Q: What are the starting sequences, and how does the binder sit?

A: The target is a T9SS type A sorting domain-containing protein from Flavobacterium, possibly just one domain of it: MSFDVQVAIALSPNPSNGELIKINSNLELDVIELYAVNGQLVQKIEQPTRVGEVYELKNLEKGFYLAKITTGAQSVIKKIIVQ

The starting binder is a nanobody: EVQLLESGGGLVQPGGSLRLSCAASGRTSNIYYTAWFRQAPGKERELVSEIILGNMISYADSVKGRFTISRDNSKNTLYLQMNSLKPEDTAVYYCNAEGVEGLLLLDYWGQGTLVTVSS

A model of the two together, with the target as the first chain:
């Protein structure tokens, strides 16, 4: 290991039309949780599996979401715009 | 429109405590994110602590165990309890909030409150 690599979780496209959002990461993701801005849990994916090299979110309605993505003891929050 | 007003800054000796308040007024129902940032002289502004969706709290490593963020929804007020203050905590502290109206992201900042930690 010759580098300190800060692993990033990247979502594309964002904004999206909602049909498919790809989540690119080298991390093994444990949970993906989507929240509306009112705090309502809209979708939860436990032990998500890759499709090819990415994780996928599908068939989201128009709106603004916060994706809480958990890996190990760490979590990150990503903003998602579906329009 | 949301307006943020910070208070509670001042001069304090090392080891002391201060409690910062940030009162929010206006249309606050669309706010999903509240945070404290700080900017020391000659440095970039940095995140101190944040609350996302009212319950997802994080802290900068430099303040963990010493600072506590909290929110009183009945008063629309964000707090930062700062204990065991050190000279390196000297900065202007800013309240930040983000909201959404439709798909429009809205970003609000207060004018800041100065905290000086010095003997």
């Amino acid at each position: 290991m010759s580098f300190d690599v800060q692993v990033a979780i990247a979502l594309s496209p964002n904004p999206s039309n909602g049909e498919l959002i790809k989540i690119n990461s080298n991390l093994e993701l444990d949970v993906i949780e989507l929240y509306a801005v009112n705090g309502q849990l809209v979708q939860k994916i436990e032990q998500p599996t890759r499709v090819g090299e990415v994780y996928e979110l599908k068939n989201l309605e128009k709106g603004f979401y916060l994706a809480k993505i958990t890996t190990g003891a760490q979590s990150v929050i990503k903003k998602i715009i579906v329009q | 429109e949301v307006q943020l007003l910070e208070s509670g800054g001042g001069l304090v000796q090392p080891g002391g405590s201060l409690r910062l308040s940030c009162a929010a007024s206006g249309r606050t129902s669309n706010i999903y994110y509240t945070a404290w940032f700080r900017q020391a002289p000659g440095k970039e502004r940095e995140l101190v602590s944040e609350i996302i969706l009212g319950n997802m709290i994080s802290y900068a490593d430099s303040v963990k165990g010493r600072f506590t963020i909290s929110r009183d929804n009945s008063k629309n007020t964000l707090y930062l309890q700062m204990n065991s203050l050190k000279p390196e905590d000297t900065a202007v502290y800013y309240c930040n909030a983000e909201g959404v109206e439709g798909l429009l992201l809205l970003d609000y900042w207060g004018q800041g409150t100065l905290v000086t930690v010095s003997s």

Every structure and binding effect here is computed, not measured. Numbering runs sequentially along each chain, without an antibody scheme.

The nanobody's binding loops cover a largely hydrophobic patch of strands and neighbouring loops. In CDR1, Tyr32 rests on target Phe64 and Leu66. In CDR2, Ile52 meets target Ile77, Leu53 nestles against target Tyr35, Val37, Gly39 and Leu66, and Met56 lies on target Tyr35 and Lys68. In CDR3, Val100 and Leu105 share target Phe64, Leu103 reaches target Gly63, Ile81 and Gln83, and Glu98 forms a salt bridge with target Lys79. Each mutant is compared with the incumbent, the best nanobody so far.

Q: What happens with glutamate in place of Tyr32, tyrosine in place of Ile52 and isoleucine in place of Val100?

A: Computed binding goes down sharply. No reliable pose emerges, so new contacts are unknown. Replacing the ring against target Phe64 and Leu66 with a charge could be costly.

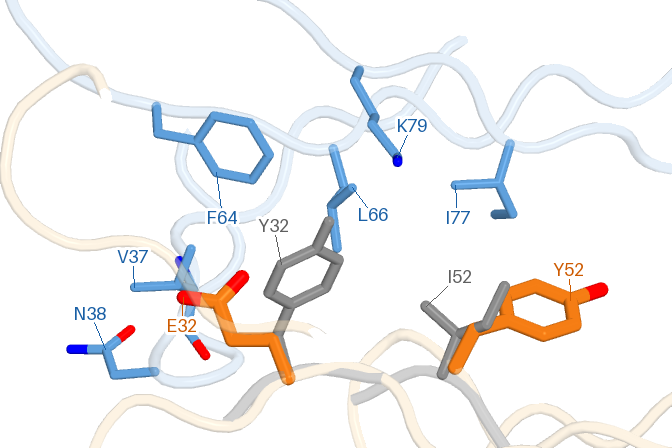
Glu32 and Tyr52 overlaid on the incumbent's pose near target Phe64, Leu66 and Ile77, with old side chains gray, new ones orange and target residues blue. Here and below, any dashes link polar atoms that lie close in one sampled model; the text goes by what most predictions agree on, which may be fewer bonds.

Q: And aspartate in place of Tyr32, arginine in place of Ile52 and methionine in place of Leu103?

A: The modelled interaction gets much weaker, and the pose is again uncertain. Two hydrophobic contacts receive charged groups, which generally prefer water.

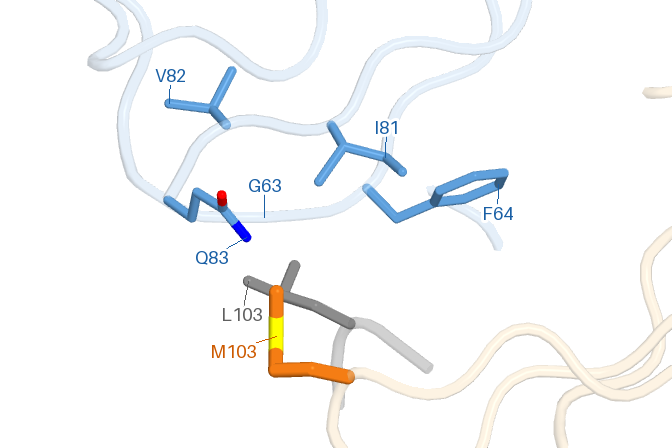
Met103 overlaid near target Gly63, Ile81 and Gln83.

Q: What about methionine in place of Leu53 and tryptophan in place of Leu105?

A: This mutant is predicted to bind far worse and has no dependable placement. Both positions stay hydrophobic, so shape may matter, including tryptophan's bulk beside target Phe64.

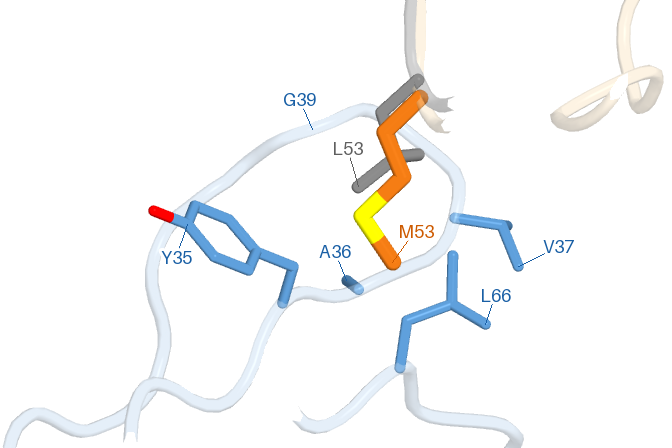
Met53 overlaid near target Tyr35, Val37 and Leu66.

Q: Lysine in place of Ile52, tryptophan in place of Leu53 and histidine in place of Leu103?

A: Computed binding goes far down, leaving the pose in doubt. Three aliphatic contacts change together, and lysine's charge seems a poor partner for target Ile77.

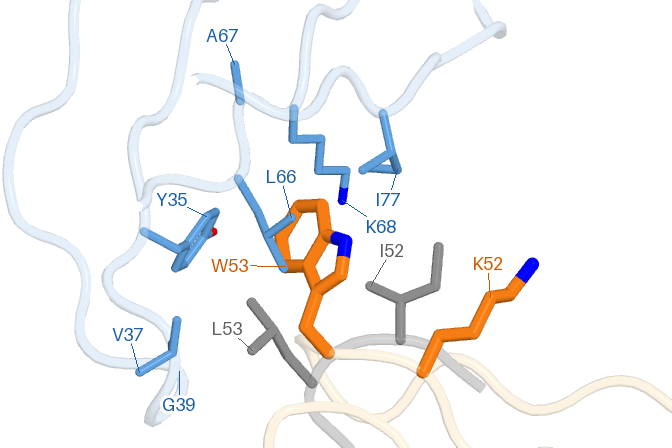
Trp53 and Lys52 with target Tyr35, Leu66 and Ile77.

Q: How about aspartate in place of Tyr32 and tryptophan in place of Leu103?

A: The modelled interaction weakens greatly, with no trustworthy arrangement. Aspartate offers target Phe64 little nonpolar surface, while tryptophan may crowd target Gly63 and Ile81.

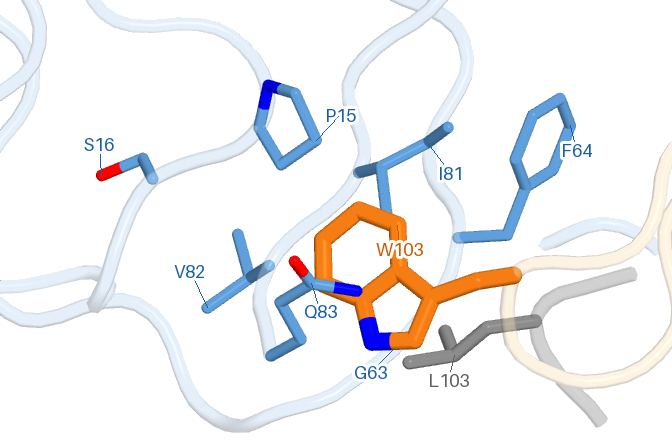
Trp103 overlaid near target Gly63, Phe64 and Ile81.

Q: Lysine in place of Tyr32 and arginine in place of Leu53?

A: The nanobody is predicted to bind much worse, and its placement is unresolved. Both original residues touch target Leu66, where positive charge looks no more suitable than negative.

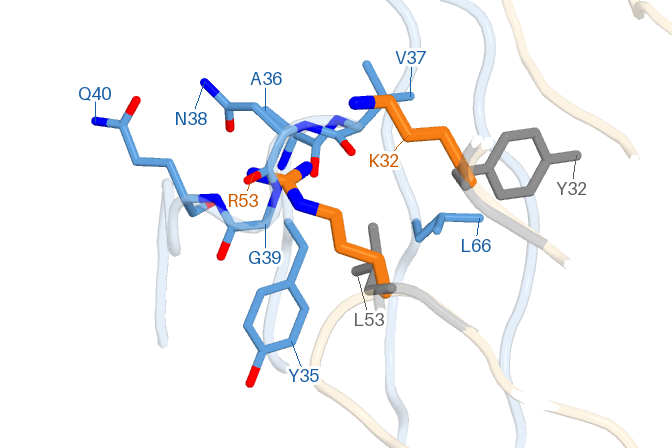
Arg53 and Lys32 overlaid near target Tyr35, Val37 and Leu66.

Q: What comes of aspartate in place of Ile52 and tryptophan in place of Leu103?

A: A steep drop in computed binding, without a credible pose. Aspartate probably cannot replace the hydrophobic contact with target Ile77, though tryptophan could also be responsible.

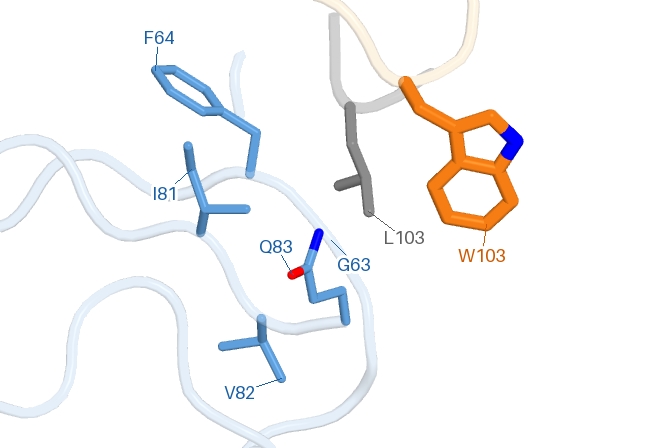
Trp103 overlaid near target Gly63, Ile81 and Gln83.

Q: Threonine in place of Leu53, aspartate in place of Glu98 and methionine in place of Leu105?

A: The modelled interaction becomes far weaker, with no settled orientation. Threonine may underfill leucine's site, and the shorter acid might fall short of target Lys79.

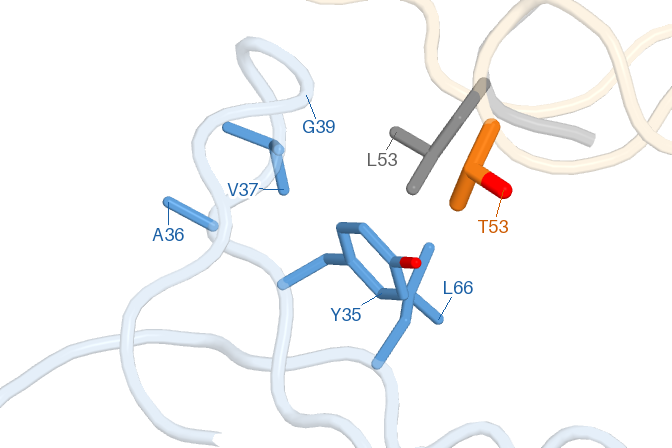
Thr53 overlaid near target Tyr35, Val37 and Leu66.

Q: And glycine in place of Asn30 with aspartate in place of Leu105?

A: Computed binding goes down heavily, and the pose is unreliable. Asn30 has no stable target contact, so suspicion falls on losing leucine against target Phe64, although glycine could loosen CDR1.

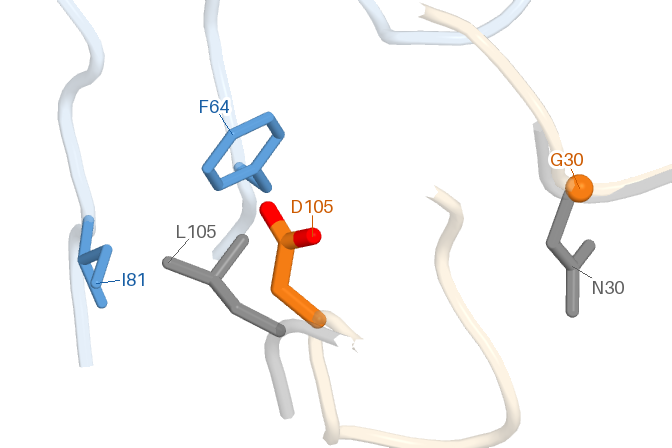
Asp105 and Gly30 overlaid, with target Phe64 and Ile81.

Q: Tryptophan in place of Leu53, isoleucine in place of Val100 and valine in place of Leu103?

A: This combination is predicted to bind far worse and yields no convincing complex. All three remain hydrophobic, suggesting that altered size disturbs the fit around target Val37 or Ile81.

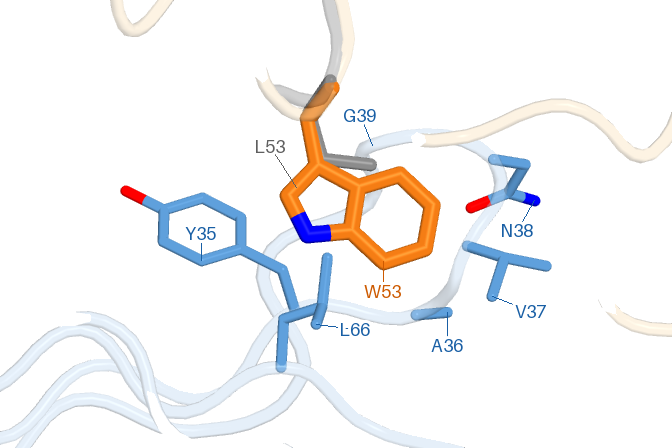
Trp53 overlaid near target Tyr35, Val37 and Leu66.

Q: What about isoleucine in place of Leu53, aspartate in place of Glu98 and phenylalanine in place of Leu103?

A: The modelled interaction gets much weaker, with the docking left unclear. These look conservative, yet shifted branching, a shorter acid or a rigid ring could each spoil a contact.

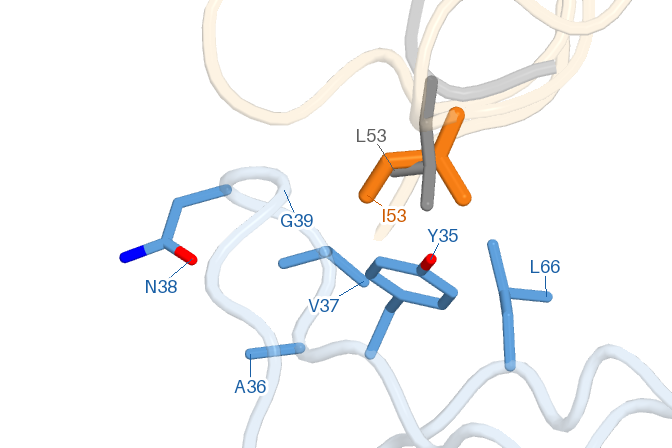
Ile53 overlaid near target Tyr35, Gly39 and Leu66.

Q: Tyrosine in place of Leu53 and asparagine in place of Leu103?

A: Computed binding goes down steeply, with no firm pose. Tyrosine may be too large beside target Tyr35, and asparagine too polar for target Ile81.

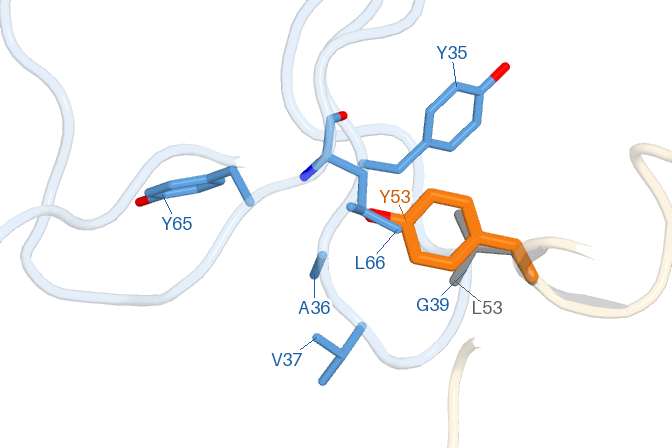
Tyr53 overlaid near target Tyr35, Val37 and Leu66.

Q: Phenylalanine in place of Leu53 and alanine in place of Leu105?

A: The mutant is predicted to bind much worse, and no placement is convincing. The ring may fit Leu53's site poorly, while alanine offers target Phe64 less surface.

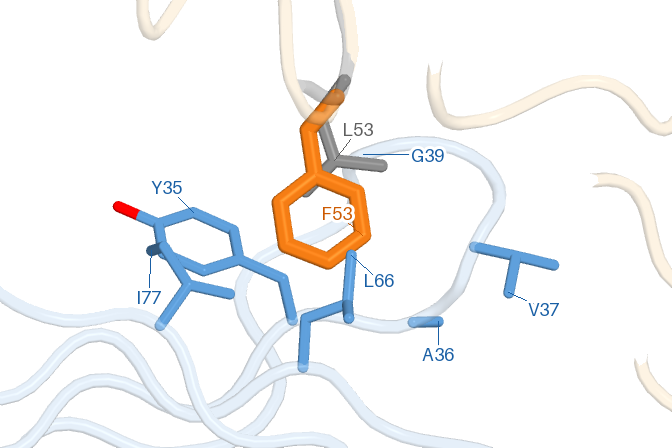
Phe53 overlaid near target Tyr35, Val37 and Leu66.

Q: How about arginine in place of Asn55 and phenylalanine in place of Met56?

A: Computed binding goes up, and this becomes the incumbent. Phe56 keeps methionine's contacts with target Tyr35 and Lys68 and adds target Ile77, plausibly because a broad ring covers more of these strands. Arg55 grazes target Tyr35 and Gly39, where asparagine had no lasting contact. Nanobody Leu103 also gains target Phe64. Neither substitution can take sole credit.

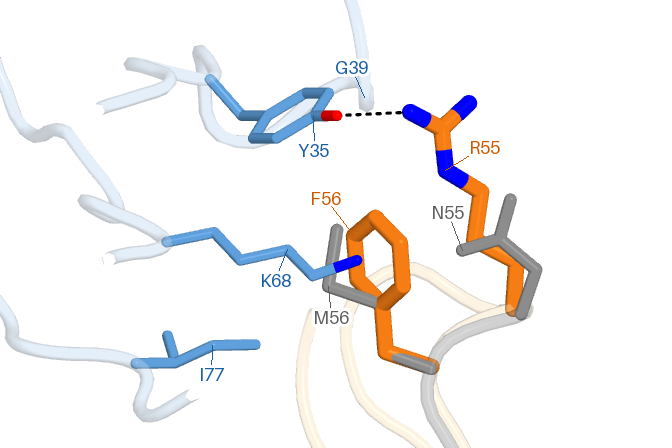
Phe56 and Arg55 with target Tyr35, Gly39, Lys68 and Ile77.

Q: Glycine in place of Asn30, arginine in place of Gly102 and aspartate in place of Leu105?

A: The modelled interaction gets far weaker, so the incumbent stays. Asp105 still touches target Phe64 and adds a salt bridge with target Lys79. Gly30 brushes target Val37, while Arg102 loses glycine's faint contact with target Phe64. Elsewhere, Phe56 leaves target Ile77, and Leu103 leaves target Ile81 and Gln83. The lost packing apparently outweighs the new charge pair.

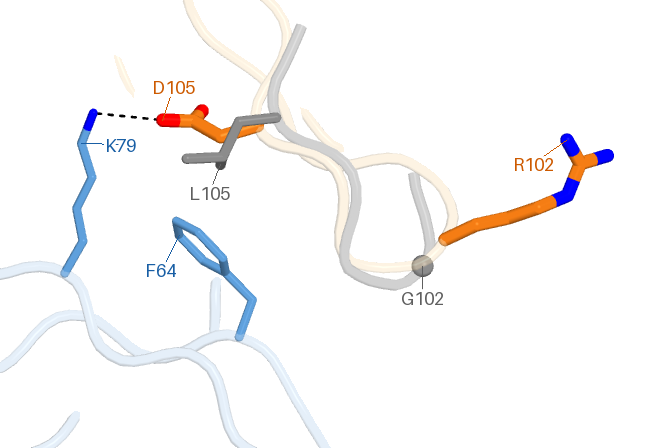
Asp105 and Arg102 with target Phe64 and Lys79.

Q: Alanine in place of Tyr33, glycine in place of Ser58 and serine in place of Gly99?

A: This mutant is predicted to bind better and takes over as incumbent, retaining Arg55 and Phe56. None of the three old residues holds a steady target contact, and only Gly58 gains any, lightly touching target Met1 and Phe3. However, nanobody Leu47, Glu50 and Ala60 now press against target Phe3. Removing side-chain bulk may make room for the target's N-terminus, though the three effects cannot be separated.

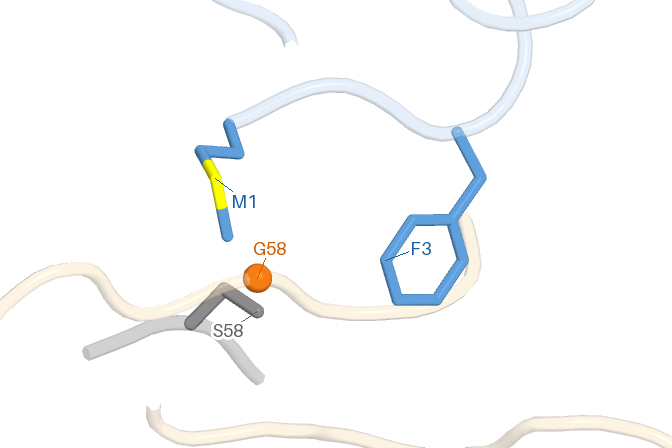
Gly58 with target Met1 and Phe3.

Q: Histidine in place of Glu98 and aspartate in place of Leu105?

A: Computed binding goes down, and neither is kept. His98 only skims target Lys79, giving up glutamate's salt bridge. Asp105 forms that bridge instead and keeps target Phe64, but loses the contact with target Ile81 that Leu105 makes in the incumbent. Relocating the charge seems to cost hydrophobic coverage.

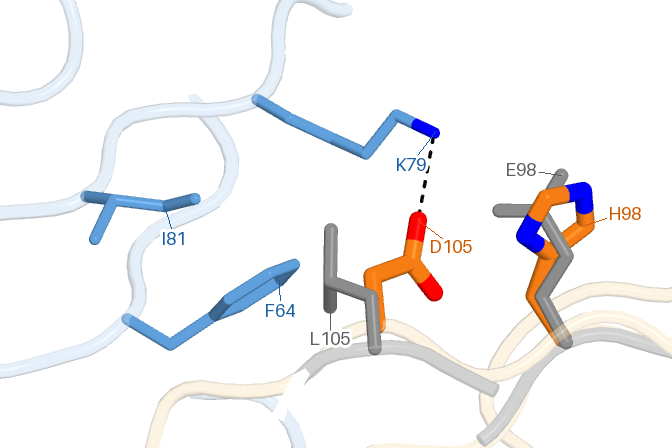
Asp105 and His98 with target Phe64, Lys79 and Ile81.

Q: Isoleucine in place of Leu53, asparagine in place of Tyr59 and proline in place of Val100?

A: The modelled interaction weakens greatly, leaving the incumbent unchanged. Ile53 keeps target Tyr35, Val37 and Gly39 but misses Leu66. Pro100 loses target Phe64 and scarcely reaches Val37. Asn59, like tyrosine, just brushes target Met1 and Phe3. Nanobody Glu50 also loses target Phe3, and Leu103 loses target Phe64 and Ile81, perhaps because proline reshapes CDR3.

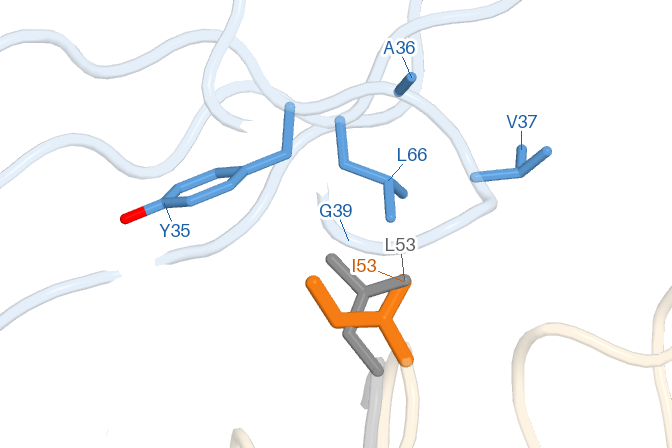
Ile53 with target Tyr35, Val37, Gly39 and Leu66.

Q: Which design is best overall?

A: The one carrying Ala33, Arg55, Phe56, Gly58 and Ser99: EVQLLESGGGLVQPGGSLRLSCAASGRTSNIYATAWFRQAPGKERELVSEIILGRFIGYADSVKGRFTISRDNSKNTLYLQMNSLKPEDTAVYYCNAESVEGLLLLDYWGQGTLVTVSS

It is predicted to bind far better than the start, with moderate confidence in its interface. Its Ile57 makes a backbone hydrogen bond with target Met1, though its Asp61 sits near the like-charged target Asp4.

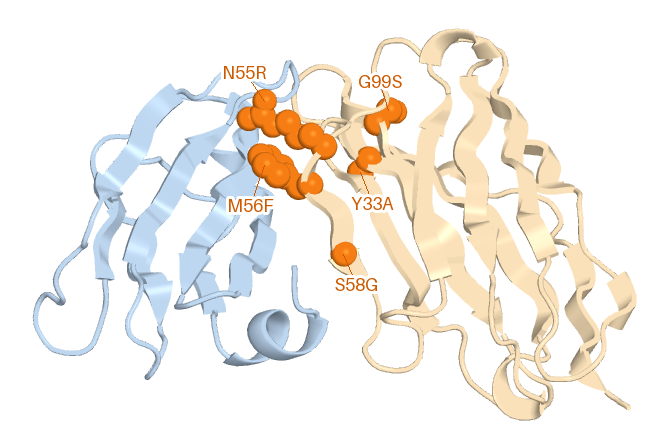
The final complex, target pale blue and nanobody pale orange, with changed side chains as orange spheres.

Q: What does this target want from a binder?

A: The predictions favor closely fitted hydrophobic coverage of target Tyr35, Val37, Phe64, Leu66, Ile77 and Ile81. On the nanobody, that means aromatic Tyr32 and Phe56, branched Ile52 and Val100, and leucines at 53, 103 and 105, with Glu98 pairing with target Lys79. They also favor small residues at 33 and 58, alongside contact between target Phe3 and nanobody Leu47, Glu50 and Ala60.

They disfavor charges at nanobody positions 32, 52 and 53, proline at 100, trading Leu105 for a salt bridge, and even hydrophobic replacements for Leu53 or Leu103. Because every mutant combines substitutions, each single-position preference remains an inference.